Q: The target is a UpxY family transcription antiterminator from Bacteroides.

Its sequence is: MYWYAARTRANQEISVRESLQRLEVIHFLPTRFVTRVYSDRRKRVEVPVISSLIFVKCTKQEAFDLVKNYSLKLSYIKDFLTGSLLVVPDHQMENFMMAMQTSSEFVQQCDEILAKGDRVRVIKGDFTGFEGEMIRLDGKTHVILRIPQIVTISIKIPRSHLQKIAPARVENTCKTKTL

The starting minibinder is: MTDEEALKFIERVLGIPTEDIIKIISLGDPEVYLLFLALGKKNLSDDDYFDFVVTLEDLFLKKYKEYKEKNQ

Computed backbone of the complex, before any changes:
Amino acid sequence: MYWYAARTRANQEISVRESLQRLEVIHFLPTRFVTRVYSDRRKRVEVPVISSLIFVKCTKQEAFDLVKNYSLKLSYIKDFLTGSLLVVPDHQMENFMMAMQTSSEFVQQCDEILAKGDRVRVIKGDFTGFEGEMIRLDGKTHVILRIPQIVTISIKIPRSHLQKIAPARVENTCKTKTL
Amino acid sequence: MTDEEALKFIERVLGIPTEDIIKIISLGDPEVYLLFLALGKKNLSDDDYFDFVVTLEDLFLKKYKEYKEKNQ
């Protein structure tokens, strides 16, 4: 069994999750509750943290059956290098799930971030033990977690809660210096 | 949607000439792919964004395969 990533159309994430629940398929759809104001009342509404993205853990045959035989509205993400279904490594999936389940209100999708940051470990607060890249966004400190090709998230964490564990990985200058 | 229509759609959304898009896609960089998705999300409605995502993914897969075939 492997973790696969799939896309849905917008606003179909929760209905696909409900179908996966009925079929007893292991899955993950990170959501949070937001307060919406309707006229003169407030209502909590469940929304996906990352739109159009859901994860399923199953065999490759089960992944195909969900679309073909059960008509779930999923489009599996294919690995650009192999052309096969992209498999999310368990450790990446576990880190992603723990980040989302710890406190999703501090988690933001940030797929536009190309800059590399120092490797850090969170040593204080609710995210203690998480590792990622330290990046500054809009004057605030974040930790970046990446699932290659699929999603990049940032977690807002005070700099005082972070311990550097390795320098940022940067493209080295040529090692053929004449000095 | 034809490949020509797909490339025109991506060109309109990204503001990048088709020939430059093809060169960039041929590198197969997953971080550049996510950057293109972020740009699409900024510029499109939710429904148009989904179509953009699927279209861009198919182009990345196709152009990387073509690159491998030419260099094998």

A: All the structures and binding effects discussed here, however plausible, are computed rather than measured.

Q: What happens when the binder's leucine 61 is changed to valine?

A: The modelled interface improves, and this variant becomes the current lead. Leu61, in helix 4, rests against the target's Lys78 and Phe80. Valine keeps only the Phe80 contact, while the binder's Glu57 now meets Lys78. The shorter side chain may give that neighbour room to settle.

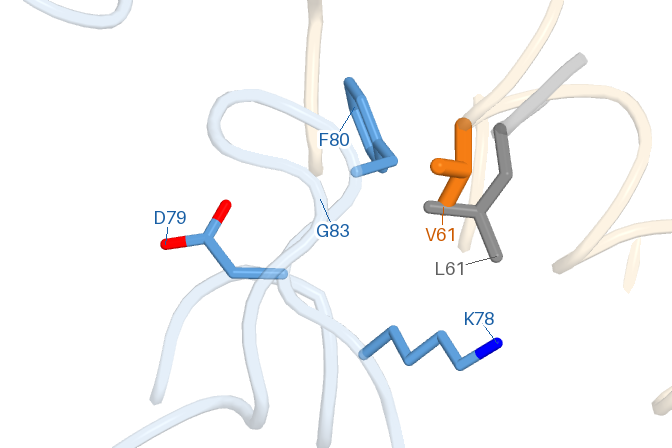
Leucine 61 to valine, with the old side chain in gray, the new one in orange and target residues, including Lys78 and Phe80, in blue. These views use one predicted model apiece and draw its polar contacts as dashes; a bond that most other predictions lack is treated as absent in the text.

Q: What about proline 30 to glutamine with phenylalanine 50 to tyrosine?

A: Predicted affinity decreases, so neither edit is kept. Gln30, in helix 3, adds the target's Phe80 to proline's contacts with Pro148 and Gln149. Tyr50, in helix 4, covers the target's Arg7, Thr8 and Arg9 as phenylalanine does. These contacts don't explain the decline.

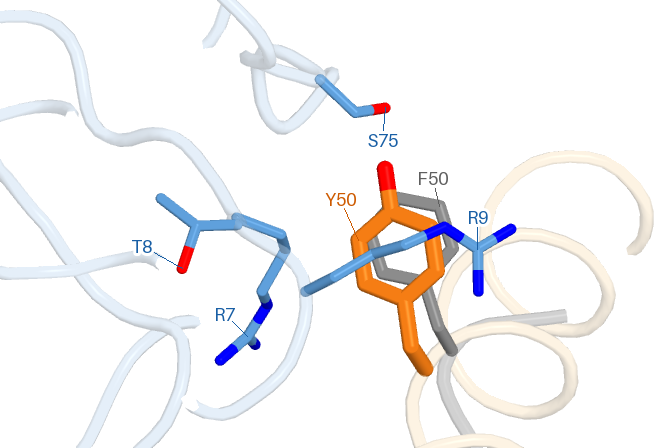
Phenylalanine 50 to tyrosine, beside the target's Arg7, Thr8 and Arg9.

Q: And phenylalanine 50 to methionine with glutamate 57 to asparagine?

A: This variant is expected to be a stronger binder, and both edits join Val61 in the current lead. Flexible Met50 lies along the same target stretch, Arg7 to Arg9. Asn57 loses glutamate's contact with the target's Ile77 but preserves the hydrogen bond to the Lys78 backbone. The binder's Val61 now reaches Lys78 too, and its Lys68 hydrogen-bonds to the backbone of the target's Leu81. Helix 4 may sit better overall, though neither edit can take the credit alone.

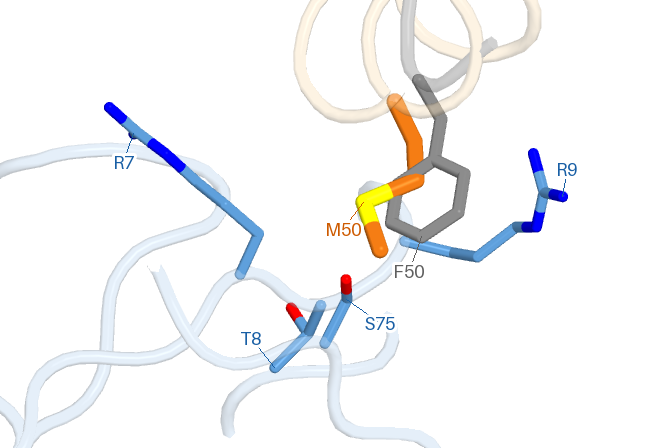
Phenylalanine 50 to methionine, with the target's Arg7, Thr8, Arg9 and Ser75.

Q: How does leucine 34 to glutamine fare alongside methionine 50 to leucine?

A: The modelled interface deteriorates sharply, and the variant is dropped. It has no reliable placement on the target. In the current lead, Leu34 nestles against the target's Gln149, Ile150 and Val151. A polar amide probably suits that largely hydrophobic patch poorly, although Leu50 may share the blame.

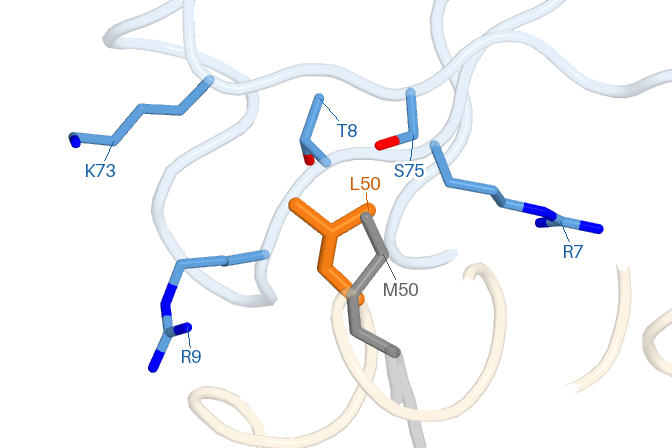
Methionine 50 to leucine, near the target's Arg7, Thr8 and Arg9.

Q: Suppose the edits are proline 30 to phenylalanine and leucine 34 to isoleucine?

A: Predicted affinity decreases greatly, and the current lead stands. Both original residues touch the target's Gln149, but the new contacts are unknown because no dependable complex emerges. Both replacements are hydrophobic, so the trouble may be shape: a bulky ring at 30, or branching nearer the backbone at 34.

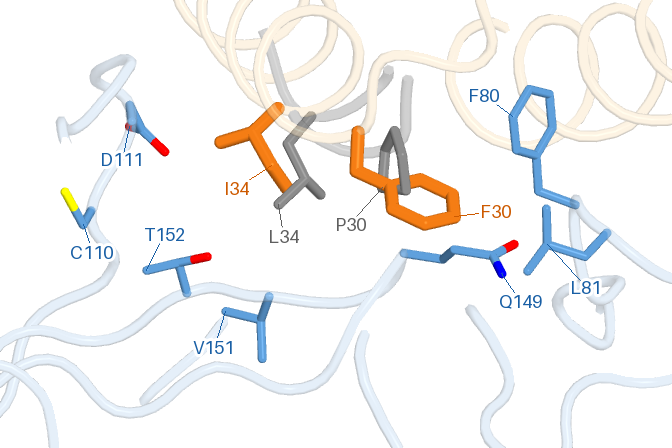
Proline 30 to phenylalanine and leucine 34 to isoleucine, with the target's Phe80, Gln149 and Val151.

Q: What comes of leucine 37 to methionine plus phenylalanine 60 to isoleucine?

A: A much weaker binder is expected, so both are discarded. Leu37 only grazes the target's Arg7, and methionine adds equally faint contacts with Gln149 and Ile150. Ile60 still meets the target's Phe80, but the binder's Tyr64 no longer does. Removing the Phe60 ring may loosen an aromatic cluster around Phe80.

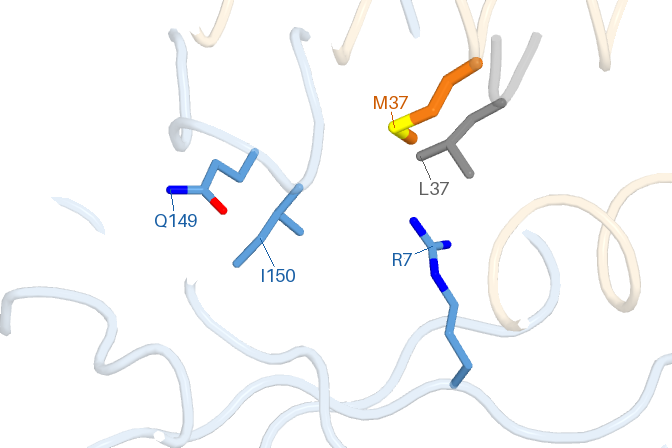
Leucine 37 to methionine, near the target's Arg7, Gln149 and Ile150.

Q: What does aspartate 29 to glutamate do?

A: Predicted affinity is essentially unchanged, and the edit is not adopted. Either side chain at this binder loop position just brushes the target's Phe80. With the charge preserved, a little extra length apparently matters little.

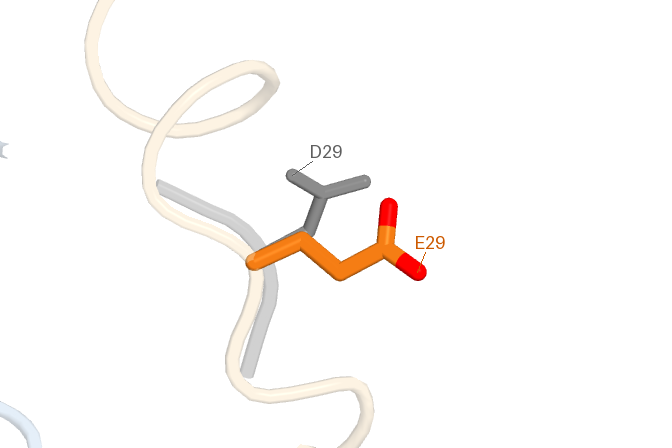
Aspartate 29 to glutamate, with no target residue close enough to draw.

Q: How about proline 30 to valine with valine 53 to aspartate?

A: The modelled interface deteriorates markedly, leaving the current lead in place. Val30 keeps the target's Gln149 and adds Phe80, and Asp53 adds a salt bridge to valine's contact with the target's Arg7. However, the binder's Leu34 loses the target's Ile150. Stripping water from a carboxylate may cost more than the bridge repays, or Val30 may shift helix 3.

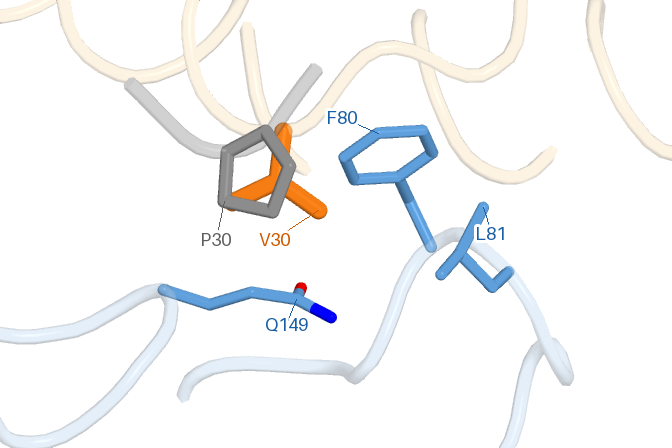
Proline 30 to valine, beside the target's Phe80, Leu81 and Gln149.

Q: And leucine 34 to methionine together with valine 54 to histidine?

A: This is expected to be a weaker binder and is set aside. Met34 adds the target's Ile113 to leucine's partners, and His54 leans on the target's Arg7 and Ser75, where valine hardly reaches Ser75. The binder's Leu35 also gains the target's Leu114. Yet Pro30, Glu31 and Ala38 lose their respective target partners, Gln149, Arg146 and Asp111. The new packing seems to displace established helix 3 interactions, including the Glu31 salt bridge.

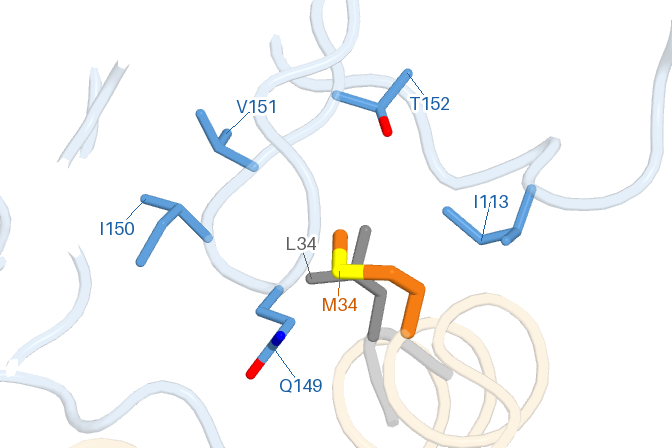
Leucine 34 to methionine, among the target's Ile113, Gln149, Ile150 and Val151.

Q: What follows from alanine 38 to tyrosine and phenylalanine 60 to valine?

A: Predicted affinity decreases steeply, so neither carries forward. Position 38 still touches the target's Asp111, and position 60 its Phe80, leaving no obvious cause. Tyrosine could crowd a space suited to alanine, or valine could be too small to replace an aromatic ring.

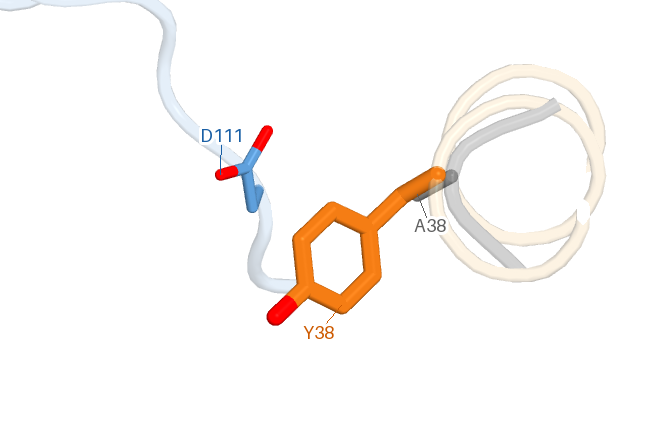
Alanine 38 to tyrosine, next to the target's Asp111.

Q: What if proline 30 to leucine is paired with methionine 50 to tyrosine?

A: The modelled interface is about as good as before, and the current lead stays. Leu30 extends beyond the target's Gln149 to Phe80 and Leu81, while Tyr50 adds the target's Ser75 to the stretch from Arg7 to Arg9. Both edits could be neutral, or one could offset the other.

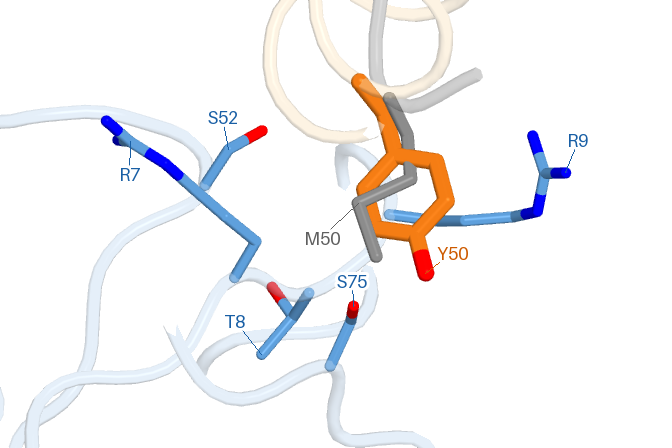
Methionine 50 to tyrosine, with the target's Arg7, Thr8, Arg9 and Ser75.

Q: How does leucine 35 to arginine compare?

A: Predicted affinity holds roughly steady, and leucine is retained. Leu35 contacts the target's Ile113, whereas arginine merely skims Asp111, without a salt bridge. That suggests this helix 3 position contributes little.

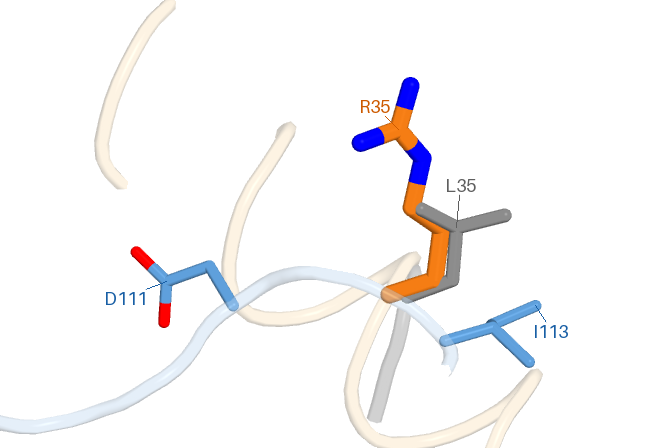
Leucine 35 to arginine, near the target's Asp111 and Ile113.

Q: And proline 30 to isoleucine by itself?

A: A far weaker binder is expected, and the edit is rejected. Pro30 sits against the target's Gln149, while the variant cannot be placed with any certainty. Proline's constrained backbone may help set the start of helix 3. Since leucine is tolerated alongside Tyr50, isoleucine's branching close to the backbone may also matter.

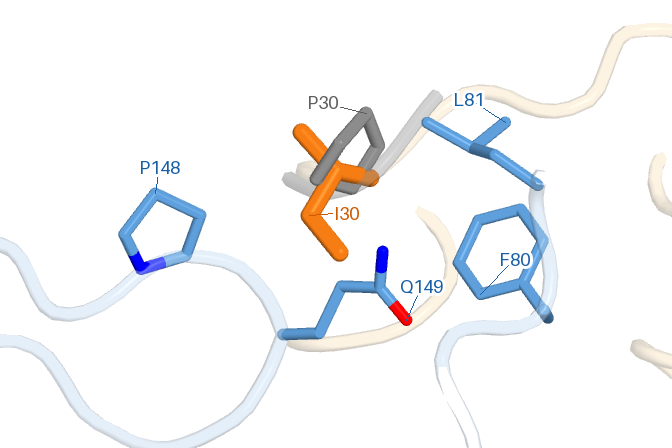
Proline 30 to isoleucine, overlaid on the current lead's pose near the target's Phe80 and Gln149.

Q: What about tyrosine 33 to histidine with phenylalanine 60 to isoleucine?

A: The modelled interface deteriorates severely, so the current lead is unchanged. Its Tyr33 spans the target's Phe80 and Gln149, and its Phe60 also presses on Phe80. The variant gives no trustworthy binding arrangement. Shrinking two of Phe80's partners plausibly undermines that patch, though their effects cannot be separated.

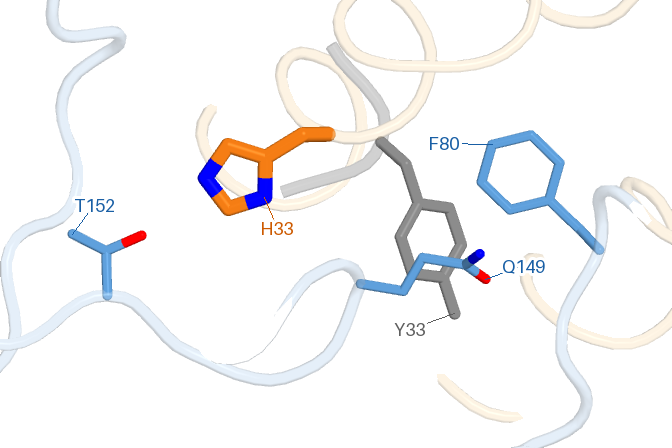
Tyrosine 33 to histidine, overlaid on the current lead's pose beside the target's Phe80, Gln149 and Thr152.

Q: What is the effect of tyrosine 64 to lysine?

A: There is a large decrease in predicted affinity, and tyrosine stays. Its ring, on helix 4, lies against the target's Phe80 and Leu81; with lysine, the binder's position becomes uncertain. This single edit suggests that a flexible, charged chain cannot replace a broad ring against those hydrophobic residues.

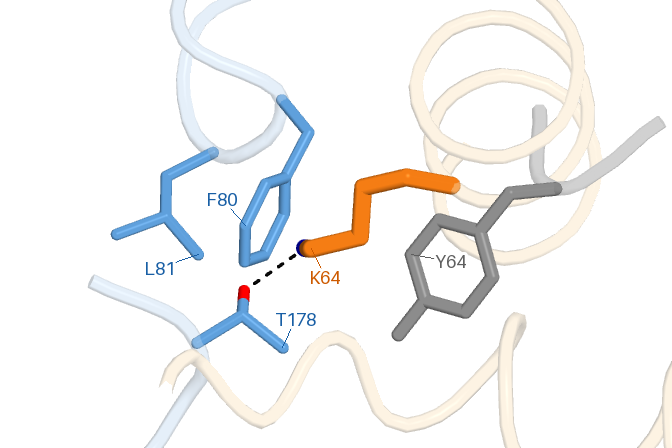
Tyrosine 64 to lysine, with the target's Phe80 and Leu81.

Q: How do valine 54 to threonine and asparagine 57 to lysine fare?

A: The variant is expected to be a much weaker binder and is not kept. No convincing complex is predicted. Val54 has only a glancing contact with the target's Ser75, whereas Asn57 hydrogen-bonds to the target's Lys78 backbone. Lysine might forfeit that bond and bring like charges together, but a cost from threonine cannot be excluded.

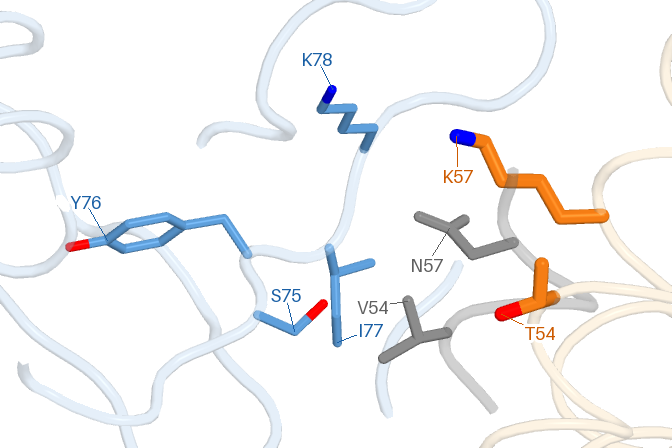
Valine 54 to threonine and asparagine 57 to lysine, along the target's Ser75 to Lys78.

Q: And proline 30 to leucine with tyrosine 33 to phenylalanine?

A: Predicted affinity decreases sharply, and both edits are dropped. The original residues share the target's Gln149, with Tyr33 also meeting Phe80, but the variant's placement is too doubtful to read. Leu30 is tolerated with Tyr50, which casts suspicion on losing the Tyr33 hydroxyl. However, Tyr50 could be masking a cost of leucine in that other variant.

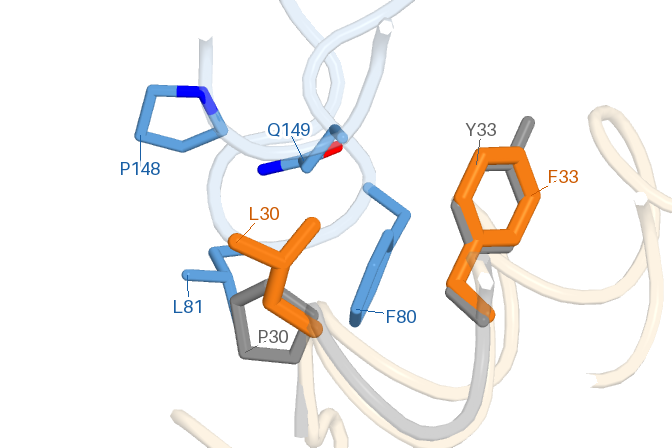
Proline 30 to leucine and tyrosine 33 to phenylalanine, overlaid on the current lead's pose by the target's Phe80 and Gln149.

Q: What happens with threonine 18 to isoleucine and methionine 50 to tyrosine?

A: The modelled interface improves, making this the current lead. Position 18, in helix 2, has no consistent target contact before or after. Tyr50 keeps methionine's contacts with the target's Arg7, Thr8 and Arg9 and adds Ser75. A ring with a polar tip may suit that surface, though Ile18 could help indirectly. Both other Tyr50 variants also replace Pro30, which might explain why they show no gain.

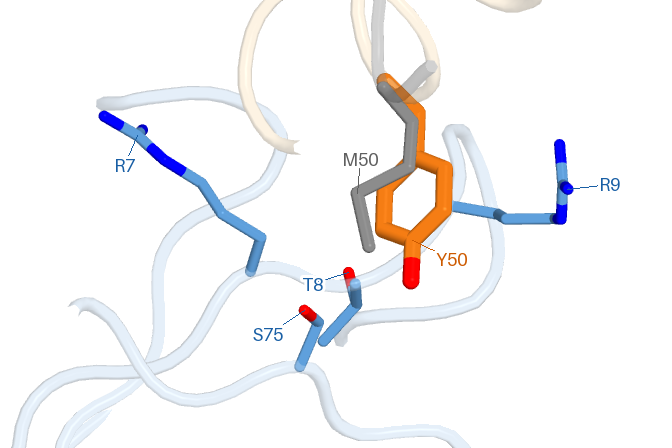
Methionine 50 to tyrosine, beside the target's Arg7, Thr8, Arg9 and Ser75.

Q: Which design is best overall?

A: The variant carrying Ile18, Tyr50, Asn57 and Val61, which is expected to be a far stronger binder than the start and has a confidently modelled interface.

Its sequence is: MTDEEALKFIERVLGIPIEDIIKIISLGDPEVYLLFLALGKKNLSDDDYYDFVVTLNDLFVKKYKEYKEKNQ

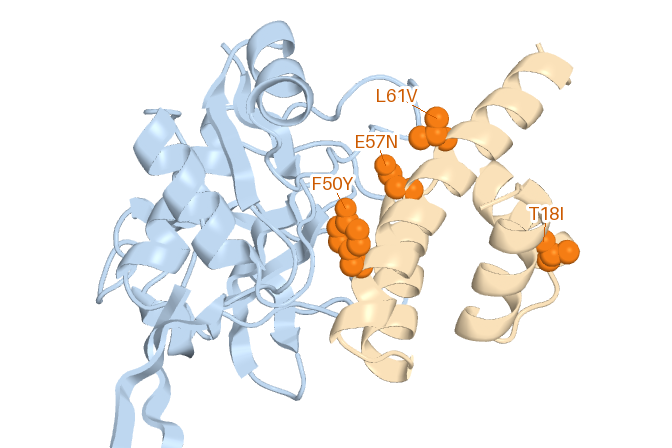
The whole final complex, with the target pale blue, the binder pale orange and side chains that differ from the start as orange spheres.

Q: What does this target want from a binder?

A: The predictions favor aromatic side chains around the target's Phe80, supplied by the binder's Tyr33, Phe60 and Tyr64, with compact Val61 alongside. On helix 3, they favor Pro30 against the target's Gln149, hydrophobic Leu34 against Gln149 to Val151, acidic Glu31 paired with Arg146, and small Ala38 beside Asp111. The binder's Lys41 also hydrogen-bonds to the target's Ser51.

On helix 4, the favored design meets the target's Arg7 to Arg9 loop with aromatic Tyr50, nonpolar Val53 and a salt bridge from Asp51 to Arg9. It holds the target's Lys78 through a backbone hydrogen bond from Asn57 and a salt bridge from Asp58.

The clearest things to avoid are isoleucine at 30 and lysine at 64, each very costly to predicted affinity on its own. Paired edits also caution against shrinking Phe60, replacing Tyr33 or Leu34, or placing aspartate at 53 or lysine at 57. Extra contacts alone do not ensure a better modelled interface, especially when established ones are lost.